# Editing a minibinder against ribonuclease VapC

Our target is ribonuclease VapC from Gemmatimonadota.

Target sequence: MILVDTSIVIEFARKPTMPVARVVLSRKPAVCGIVLAELYTGVRTDAERTDLEATLRLFGHVPIAEPVWELTGRVSGAMARRGTKIKFQDAAIAATAIHVGLPLWTRDSHFTWVHAEFPELVLFDESDT

Starting minibinder sequence: DEEFDDEEEEEIAETLFKMLIKMFKNEEEEGNPDLKAMFETLISIYKNDPKEAIKIFLKYIRQ

Every structure and outcome here is a computational prediction, and none has been checked by experiment.

## Round 1: Leu16Phe and Leu58Phe

We begin with Leu16Phe and Leu58Phe, and the modelled interaction gets weaker. In the starting binder, Leu16 on helix 1 nestles among the target's Phe12, Ala21, Val24, Leu25 and Leu58, while the binder's own Leu58, on helix 3, rests against target Leu25. With two phenylalanines, the binder can't be placed reliably. The rings may be too bulky, though we can't tell which is responsible. The starting design remains the template, our name for the best design so far.

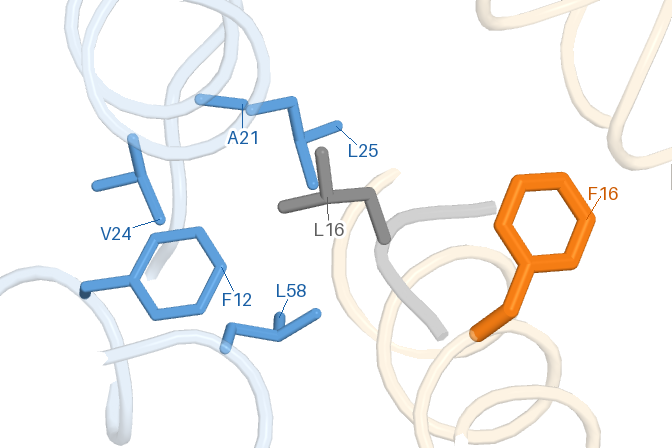
Leu16Phe, with the old side chain in gray, the new one in orange, and target Phe12, Ala21, Val24, Leu25 and Leu58 in blue. The close-ups each come from a single predicted structure, whose polar contacts are dashed; the text follows the consensus of the predictions, so the two can differ.

## Round 2: Glu2Leu, Phe4His and Phe39Gln

Together, Glu2Leu, Phe4His and Phe39Gln weaken the modelled interaction. In the template's opening loop, Glu2 forms a salt bridge with target Lys28, and Phe4 lies against target Leu25 and Lys28. Over on helix 2, Phe39 meets target Met18. The edits remove a charge and make two greasy side chains polar, and any of these changes could hurt. The variant's position is too uncertain to say more, and we keep the template.

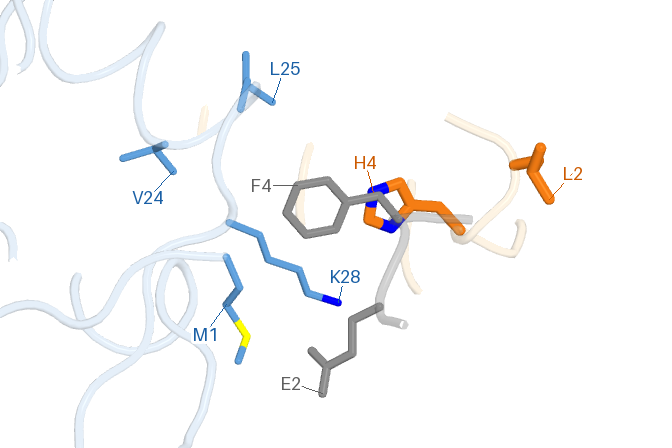
Phe4His and Glu2Leu, with the variant laid onto the template's pose, near target Met1, Val24, Leu25 and Lys28.

## Round 3: Glu3Lys and Thr15Ile

With Glu3Lys and Thr15Ile, the modelled interaction gets stronger. Loop position 3 only grazes target Lys28, whichever charge it carries. On helix 1, Thr15 touches target Leu58, whereas isoleucine reaches target Arg57 too, and the binder's Ile12 now joins in against that leucine. Trading a hydroxyl for more hydrocarbon plausibly suits this nonpolar patch, although the edits aren't tested apart. Both enter the template.

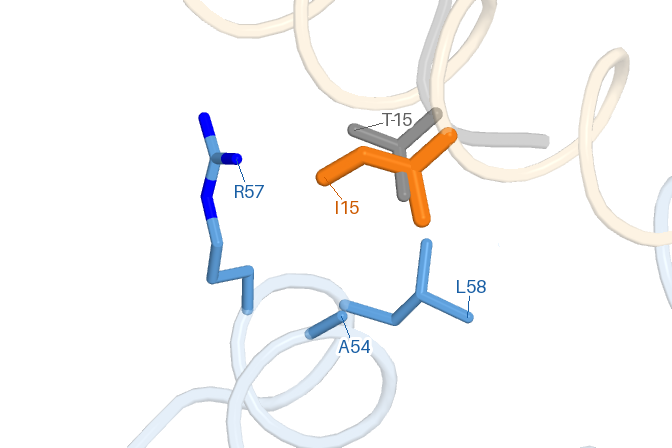
Thr15Ile beside target Ala54, Arg57 and Leu58.

## Round 4: Tyr60Glu

Next comes Tyr60Glu, on helix 3, and it strengthens the modelled interaction. In the current template the tyrosine merely brushes target Arg22, and so does the glutamate that replaces it. A negative charge near an arginine could be favorable, but no salt bridge appears, so the contacts don't explain the gain. We carry Glu60 forward.

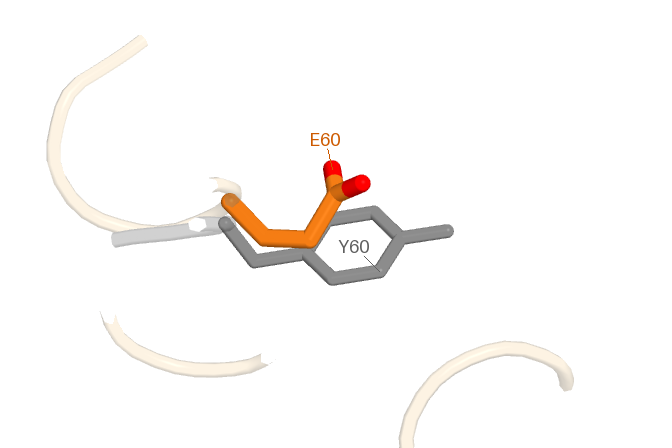
Tyr60Glu, with no target residue near enough to be drawn.

## Round 5: Phe4Tyr

Phe4Tyr gives a stronger modelled interaction. The loop's aromatic ring still lies against target Leu25 and Lys28, and the residue now also makes a hydrogen bond to the backbone of target Val24. Tyrosine offers the same ring with a hydroxyl at its tip, so it can add a polar contact while keeping the packing. That seems to outweigh a contact lost between binder Ile12 and target Leu25. Tyr4 joins the template.

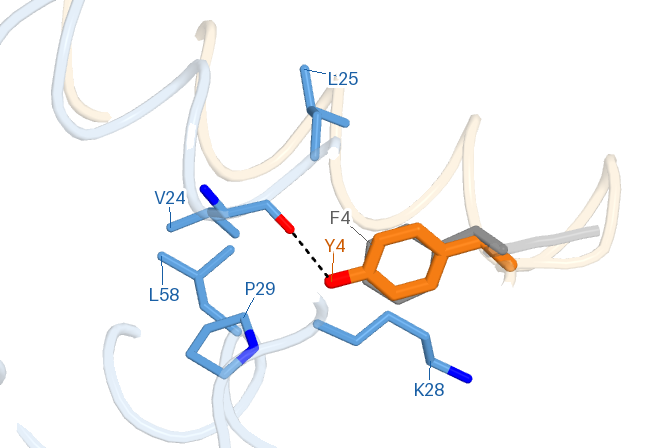
Phe4Tyr with target Val24, Leu25, Lys28, Pro29 and Leu58.

## Round 6: Ile12Pro

After Ile12Pro, the modelled interaction is much weaker. Ile12 sits within helix 1 and leans on target Leu58, and with proline there the binder has no dependable placement. Proline lacks the backbone amide hydrogen that a helix uses for bonding, so it probably distorts the helix that presents much of our interface. We keep isoleucine.

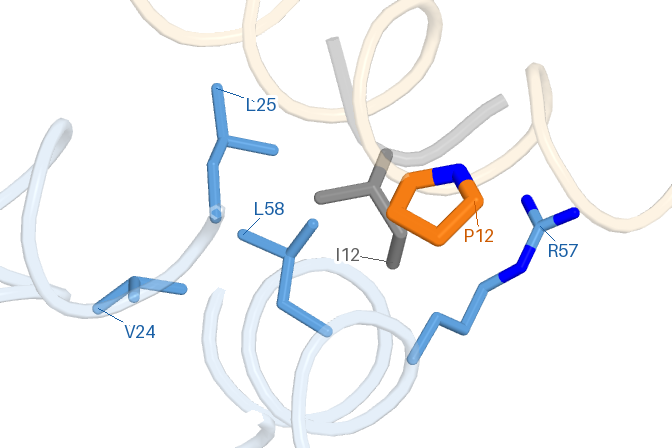
Ile12Pro near target Val24, Leu25, Arg57 and Leu58.

## Round 7: Ala13Phe

One residue along, Ala13Phe sharply weakens the modelled interaction. The alanine makes only glancing contact with target Leu25, and the variant yields no trustworthy complex to inspect. Perhaps the large ring disturbs the packing of the binder's own helices, but that is a guess. A position with little target contact can still be sensitive, and Ala13 stays.

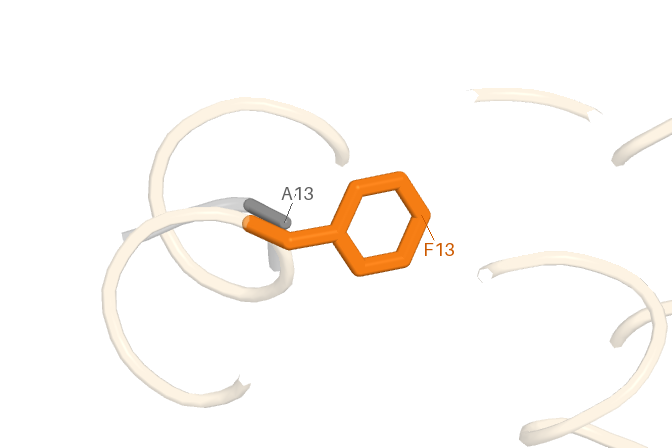
Ala13Phe, with no target residue close enough to show.

## Round 8: Asp1Ser, Leu20Phe and Arg62Leu

Now we combine Asp1Ser, Leu20Phe and Arg62Leu, and the modelled interaction grows stronger. On helix 1, Leu20 covers target Pro16 and Thr17, and the broader phenylalanine extends that coverage to Met18 and Ala21. On helix 3, Leu62 finds target Leu25, where arginine has no consistent partner. Ser1 gives up the backbone hydrogen bond that Asp1 makes to target Lys28.

Other binder residues adjust as well. Lys22 gains a salt bridge to target Asp51, Ile12 regains target Leu25, and Phe57 takes over from Phe39 against target Met18. Meanwhile, target Val24 loses its hydrogen bond from Tyr4 and its contact with Leu16. Wider nonpolar coverage is a reasonable explanation, but this round alone can't divide the credit. All three edits go forward.

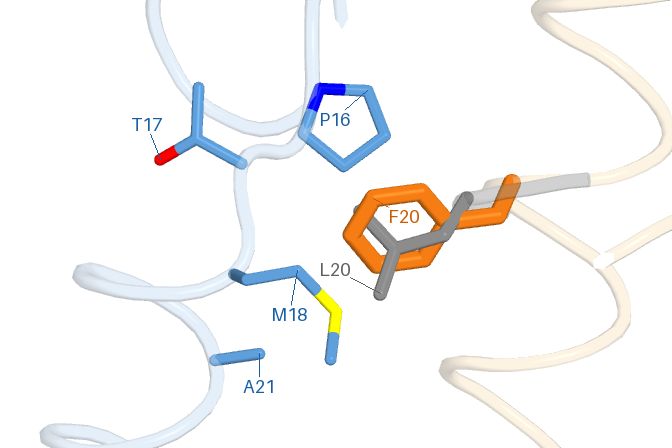
Leu20Phe against target Pro16, Thr17, Met18 and Ala21.

## Round 9: Ile21Leu

Ile21Leu leaves the modelled interaction about the same. Although position 21 is on helix 1, right beside Phe20, neither side chain keeps any regular contact with the target. Exchanging two similar hydrocarbons here presumably changes little that the target can feel. The template retains Ile21.

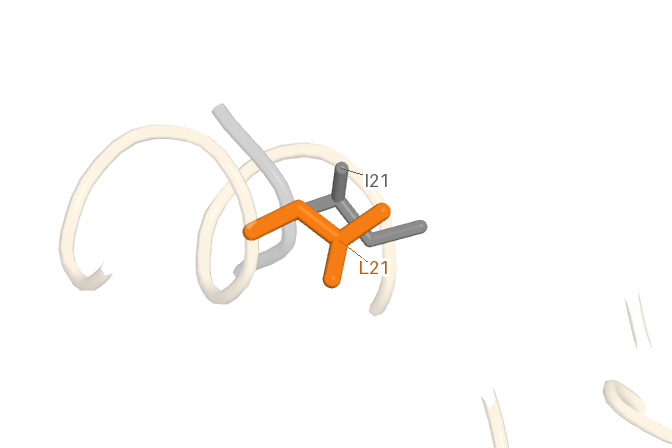
Ile21Leu, with no target residue within drawing distance.

## Round 10: Gln63Asn

At the binder's last residue, Gln63Asn makes no appreciable difference to the modelled interaction. Glutamine skims target Arg22, while the asparagine variant shows a backbone hydrogen bond to it. Chain ends tend to be mobile and exposed to water, which may be why that bond earns so little. We stay with Gln63.

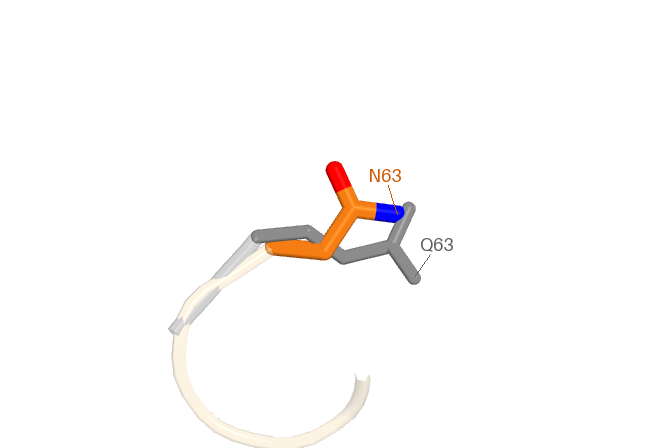
Gln63Asn, with no target residue close enough to appear.

## Round 11: Glu2Asp and Glu60Lys

With Glu2Asp and Glu60Lys, the modelled interaction holds roughly steady. Glu2 by now hardly reaches target Lys28, and the shorter aspartate makes a hydrogen bond to the backbone of target Met1. Position 60 only brushes target Met18 with either charge. Unless the two edits cancel, this suggests that the earlier gain from Tyr60Glu doesn't depend on a negative charge. Neither edit is kept.

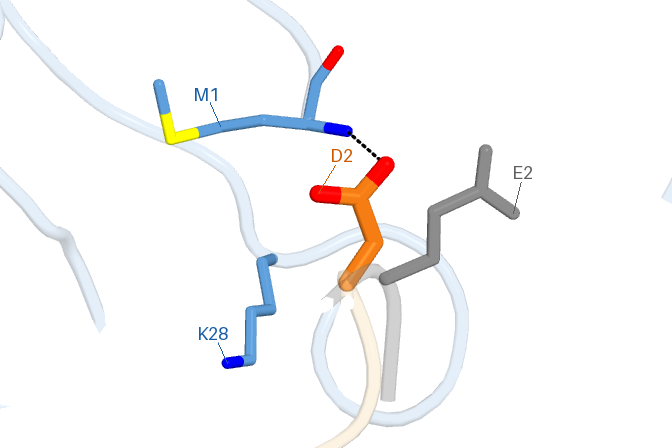
Glu2Asp near target Met1 and Lys28.

## Round 12: Leu16Ile

Leu16Ile makes the modelled interaction stronger. Leucine here contacts target Phe12, Ala21, Leu25 and Leu58, and isoleucine keeps all but Leu25, so the contacts alone don't account for the gain. The two side chains are the same size, but isoleucine branches closer to the backbone, and that shape may sit more comfortably in this hydrophobic patch. Ile16 becomes part of the template.

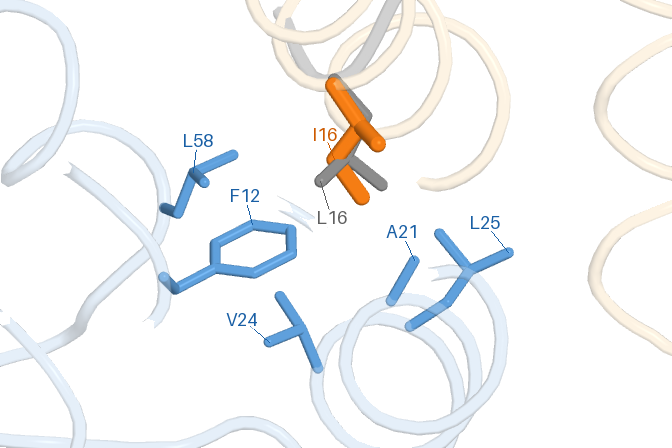
Leu16Ile among target Phe12, Ala21, Val24, Leu25 and Leu58.

## Round 13: Glu2Gln and Phe20Leu

Pairing Glu2Gln with Phe20Leu leaves the modelled interaction far weaker. Position 2 stays marginal, grazing target Lys28 and now Met1. Position 20 keeps target Pro16 and Thr17 but lets go of Met18, and the salt bridge from binder Lys22 to target Asp51 disappears. Binder Phe39 returns to target Met18, and Tyr4 recovers its bond to target Val24, evidently without making up the loss. Removing the ring is the likelier cause, though it isn't isolated. The template stands.

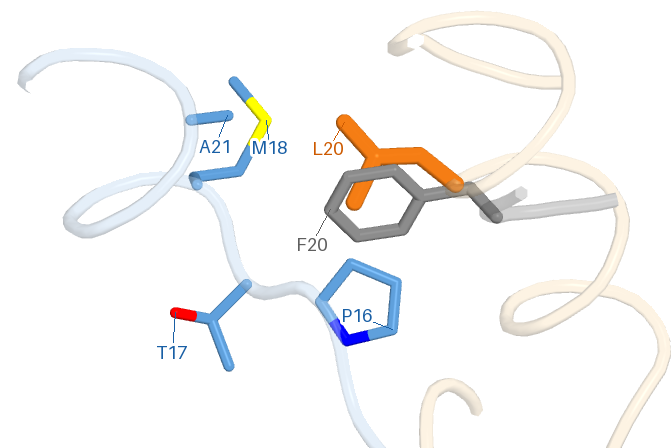
Phe20Leu beside target Pro16, Thr17, Met18 and Ala21.

## Round 14: Glu9Met, Phe20Leu and Glu27Tyr

Here Phe20Leu comes with Glu9Met and Glu27Tyr, and the modelled interaction weakens greatly. The binder shifts on the target. Leu20 holds none of the phenylalanine's contacts, and Met9, on helix 1, loses the glutamate's faint touch on target Leu25. Loop position 27 goes from skimming target Lys15 to lying against target Met18 and hydrogen bonding to its backbone.

In this arrangement binder Lys3, Ile15 and Met19 pick up target Ser26, Ala54 and Pro16, respectively. However, Ile12 leaves target Leu25, and Ile16 leaves target Phe12 and Ala21. The new contacts seem a poor trade for that central packing. Both variants that remove Phe20 fare badly, which points toward the ring without proving it. We keep none of these edits.

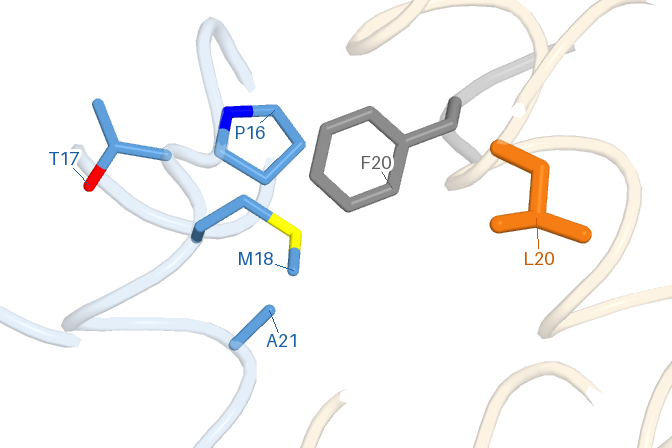
Phe20Leu in this variant, with target Pro16, Thr17, Met18 and Ala21.

## Round 15: Met23Asn and Leu58Val

Met23Asn and Leu58Val produce little change in the modelled interaction. On helix 1, Met23 spans target Lys15 and Pro16, while the shorter asparagine reaches only Pro16. Valine at binder position 58 still meets target Leu25, and binder Met38 gains a contact with target Met18. Smaller side chains appear tolerable at these two sites, at least together, but the template is unchanged.

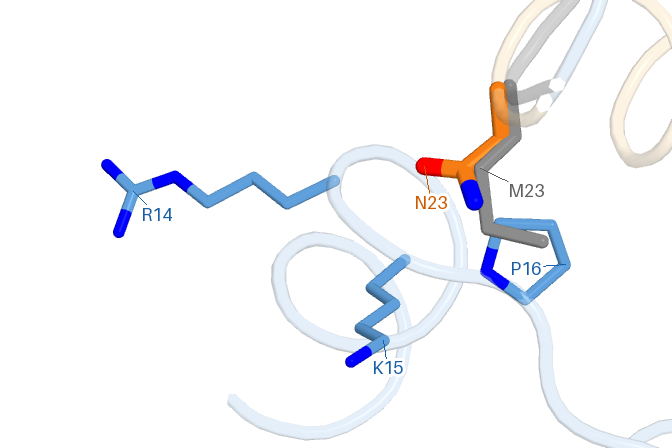
Met23Asn next to target Arg14, Lys15 and Pro16.

## Round 16: Lys3Met

Back in the opening loop, Lys3Met leaves the modelled interaction essentially where it is. Lysine has only a fleeting contact with target Lys28, and the methionine variant makes a backbone hydrogen bond to it. As at the other end of the chain, an extra bond on a probably flexible segment seems to count for little. Lys3 remains.

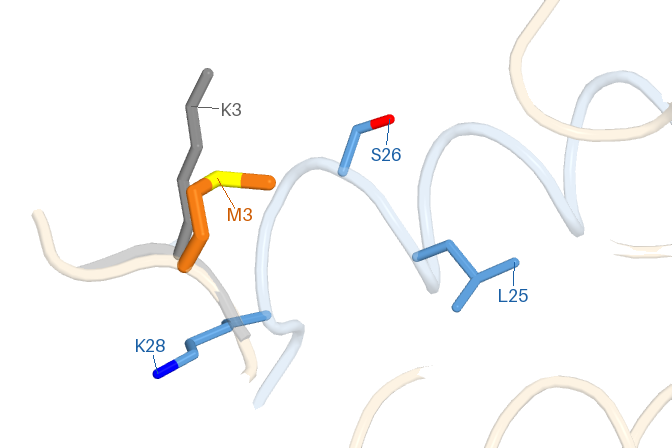
Lys3Met near target Leu25, Ser26 and Lys28.

## Round 17: Asn26Arg

We try Asn26Arg, and the modelled interaction is about as strong as before. This asparagine, late in helix 1, has no lasting target contact, whereas the longer arginine reaches the backbone of target Arg14 with a hydrogen bond. The cost of pinning down a flexible, well-hydrated side chain may offset that bond. We keep Asn26.

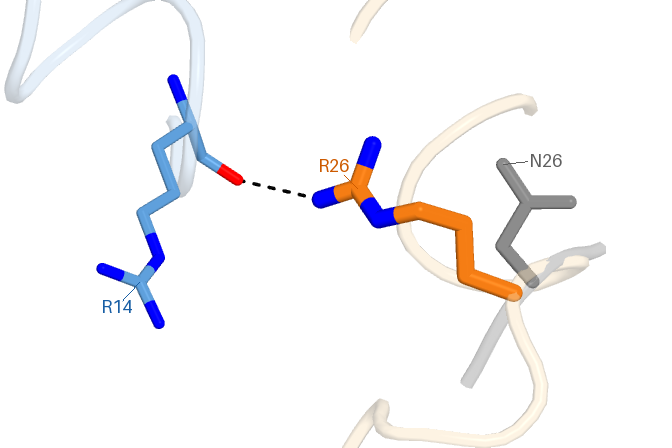
Asn26Arg with target Arg14.

## Round 18: Glu11Lys

Glu11Lys reverses a charge on helix 1, with no real effect on the modelled interaction. In the starting design Glu11 forms a salt bridge with target Arg57, but in the template the two scarcely meet, and lysine finds no regular partner. There is apparently little left to lose here. The template keeps Glu11.

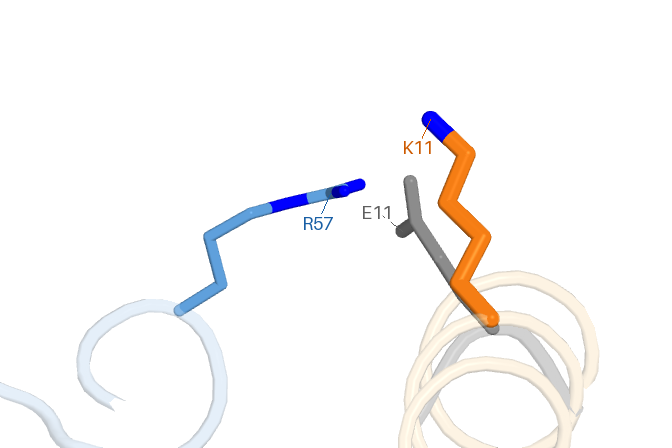
Glu11Lys with target Arg57.

## Round 19: Met19Trp and Leu58Phe

Met19Trp and Leu58Phe make the modelled interaction much weaker. In the template, Met19 on helix 1 fits against target Phe12 and Leu58, and binder Leu58 touches target Leu25. The variant can't be positioned with any certainty. A slim, flexible methionine can probably fit where a rigid tryptophan can't. But Leu58Phe is also present in the weaker variant of round 1, so either edit could be responsible. Both are set aside.

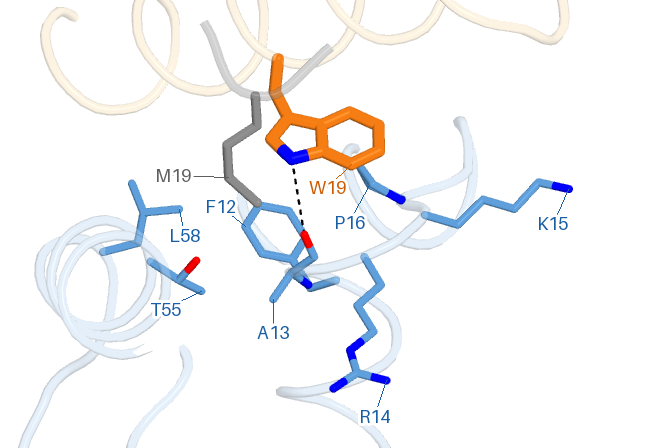
Met19Trp amid target residues including Phe12, Pro16, Thr55 and Leu58.

## The edits carried forward

The best design overall is the template from round 12. It carries Asp1Ser, Glu3Lys, Phe4Tyr, Thr15Ile, Leu16Ile, Leu20Phe, Tyr60Glu and Arg62Leu. Its modelled interaction is far stronger than the starting design's, and its interface is predicted with confidence.

Final sequence: SEKYDDEEEEEIAEIIFKMFIKMFKNEEEEGNPDLKAMFETLISIYKNDPKEAIKIFLKEILQ

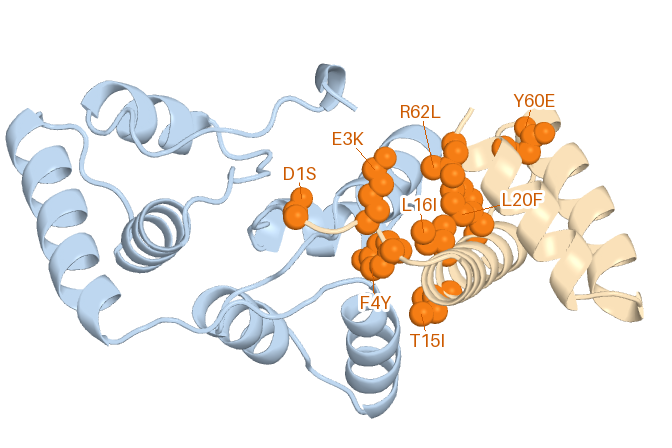
The whole final complex, with the target in pale blue, the binder in pale orange, and side chains that differ from the start as orange spheres.

## What this target wants from a binder

The predictions favor a closely fitted hydrophobic face on helix 1. Isoleucines at binder positions 12, 15 and 16, with a flexible methionine at 19, cover the target patch formed by Phe12, Ala21, Leu25, Arg57 and Leu58. At position 20 they appear to favor phenylalanine over leucine, spanning target Pro16, Thr17 and Met18, although that exchange is never tested alone. Beside this core, binder Lys22 pairs with target Asp51, and Met23 rests on target Lys15 and Pro16.

Around that helix, the favored design places a tyrosine at position 4 against target Leu25 and Lys28, though its hydrogen bond to Val24 doesn't persist. Nonpolar side chains on the other helices complete the interface: Leu35, Phe57 and Ile61 gather around target Met18, while binder Leu58 and Ile61 meet target Leu25.

Extra hydrogen bonds at the rim and the charge reversal at position 11 bring no clear predicted benefit. The predictions argue against proline at 12 and a bulky ring at 13. Less directly, because those edits come in groups, they also discourage large aromatics at 16, 19 and 58, and polar replacements at 4 and 39. What they favor is aliphatic side chains of moderate size in the center, with aromatic rings on either side where the target seems to have room.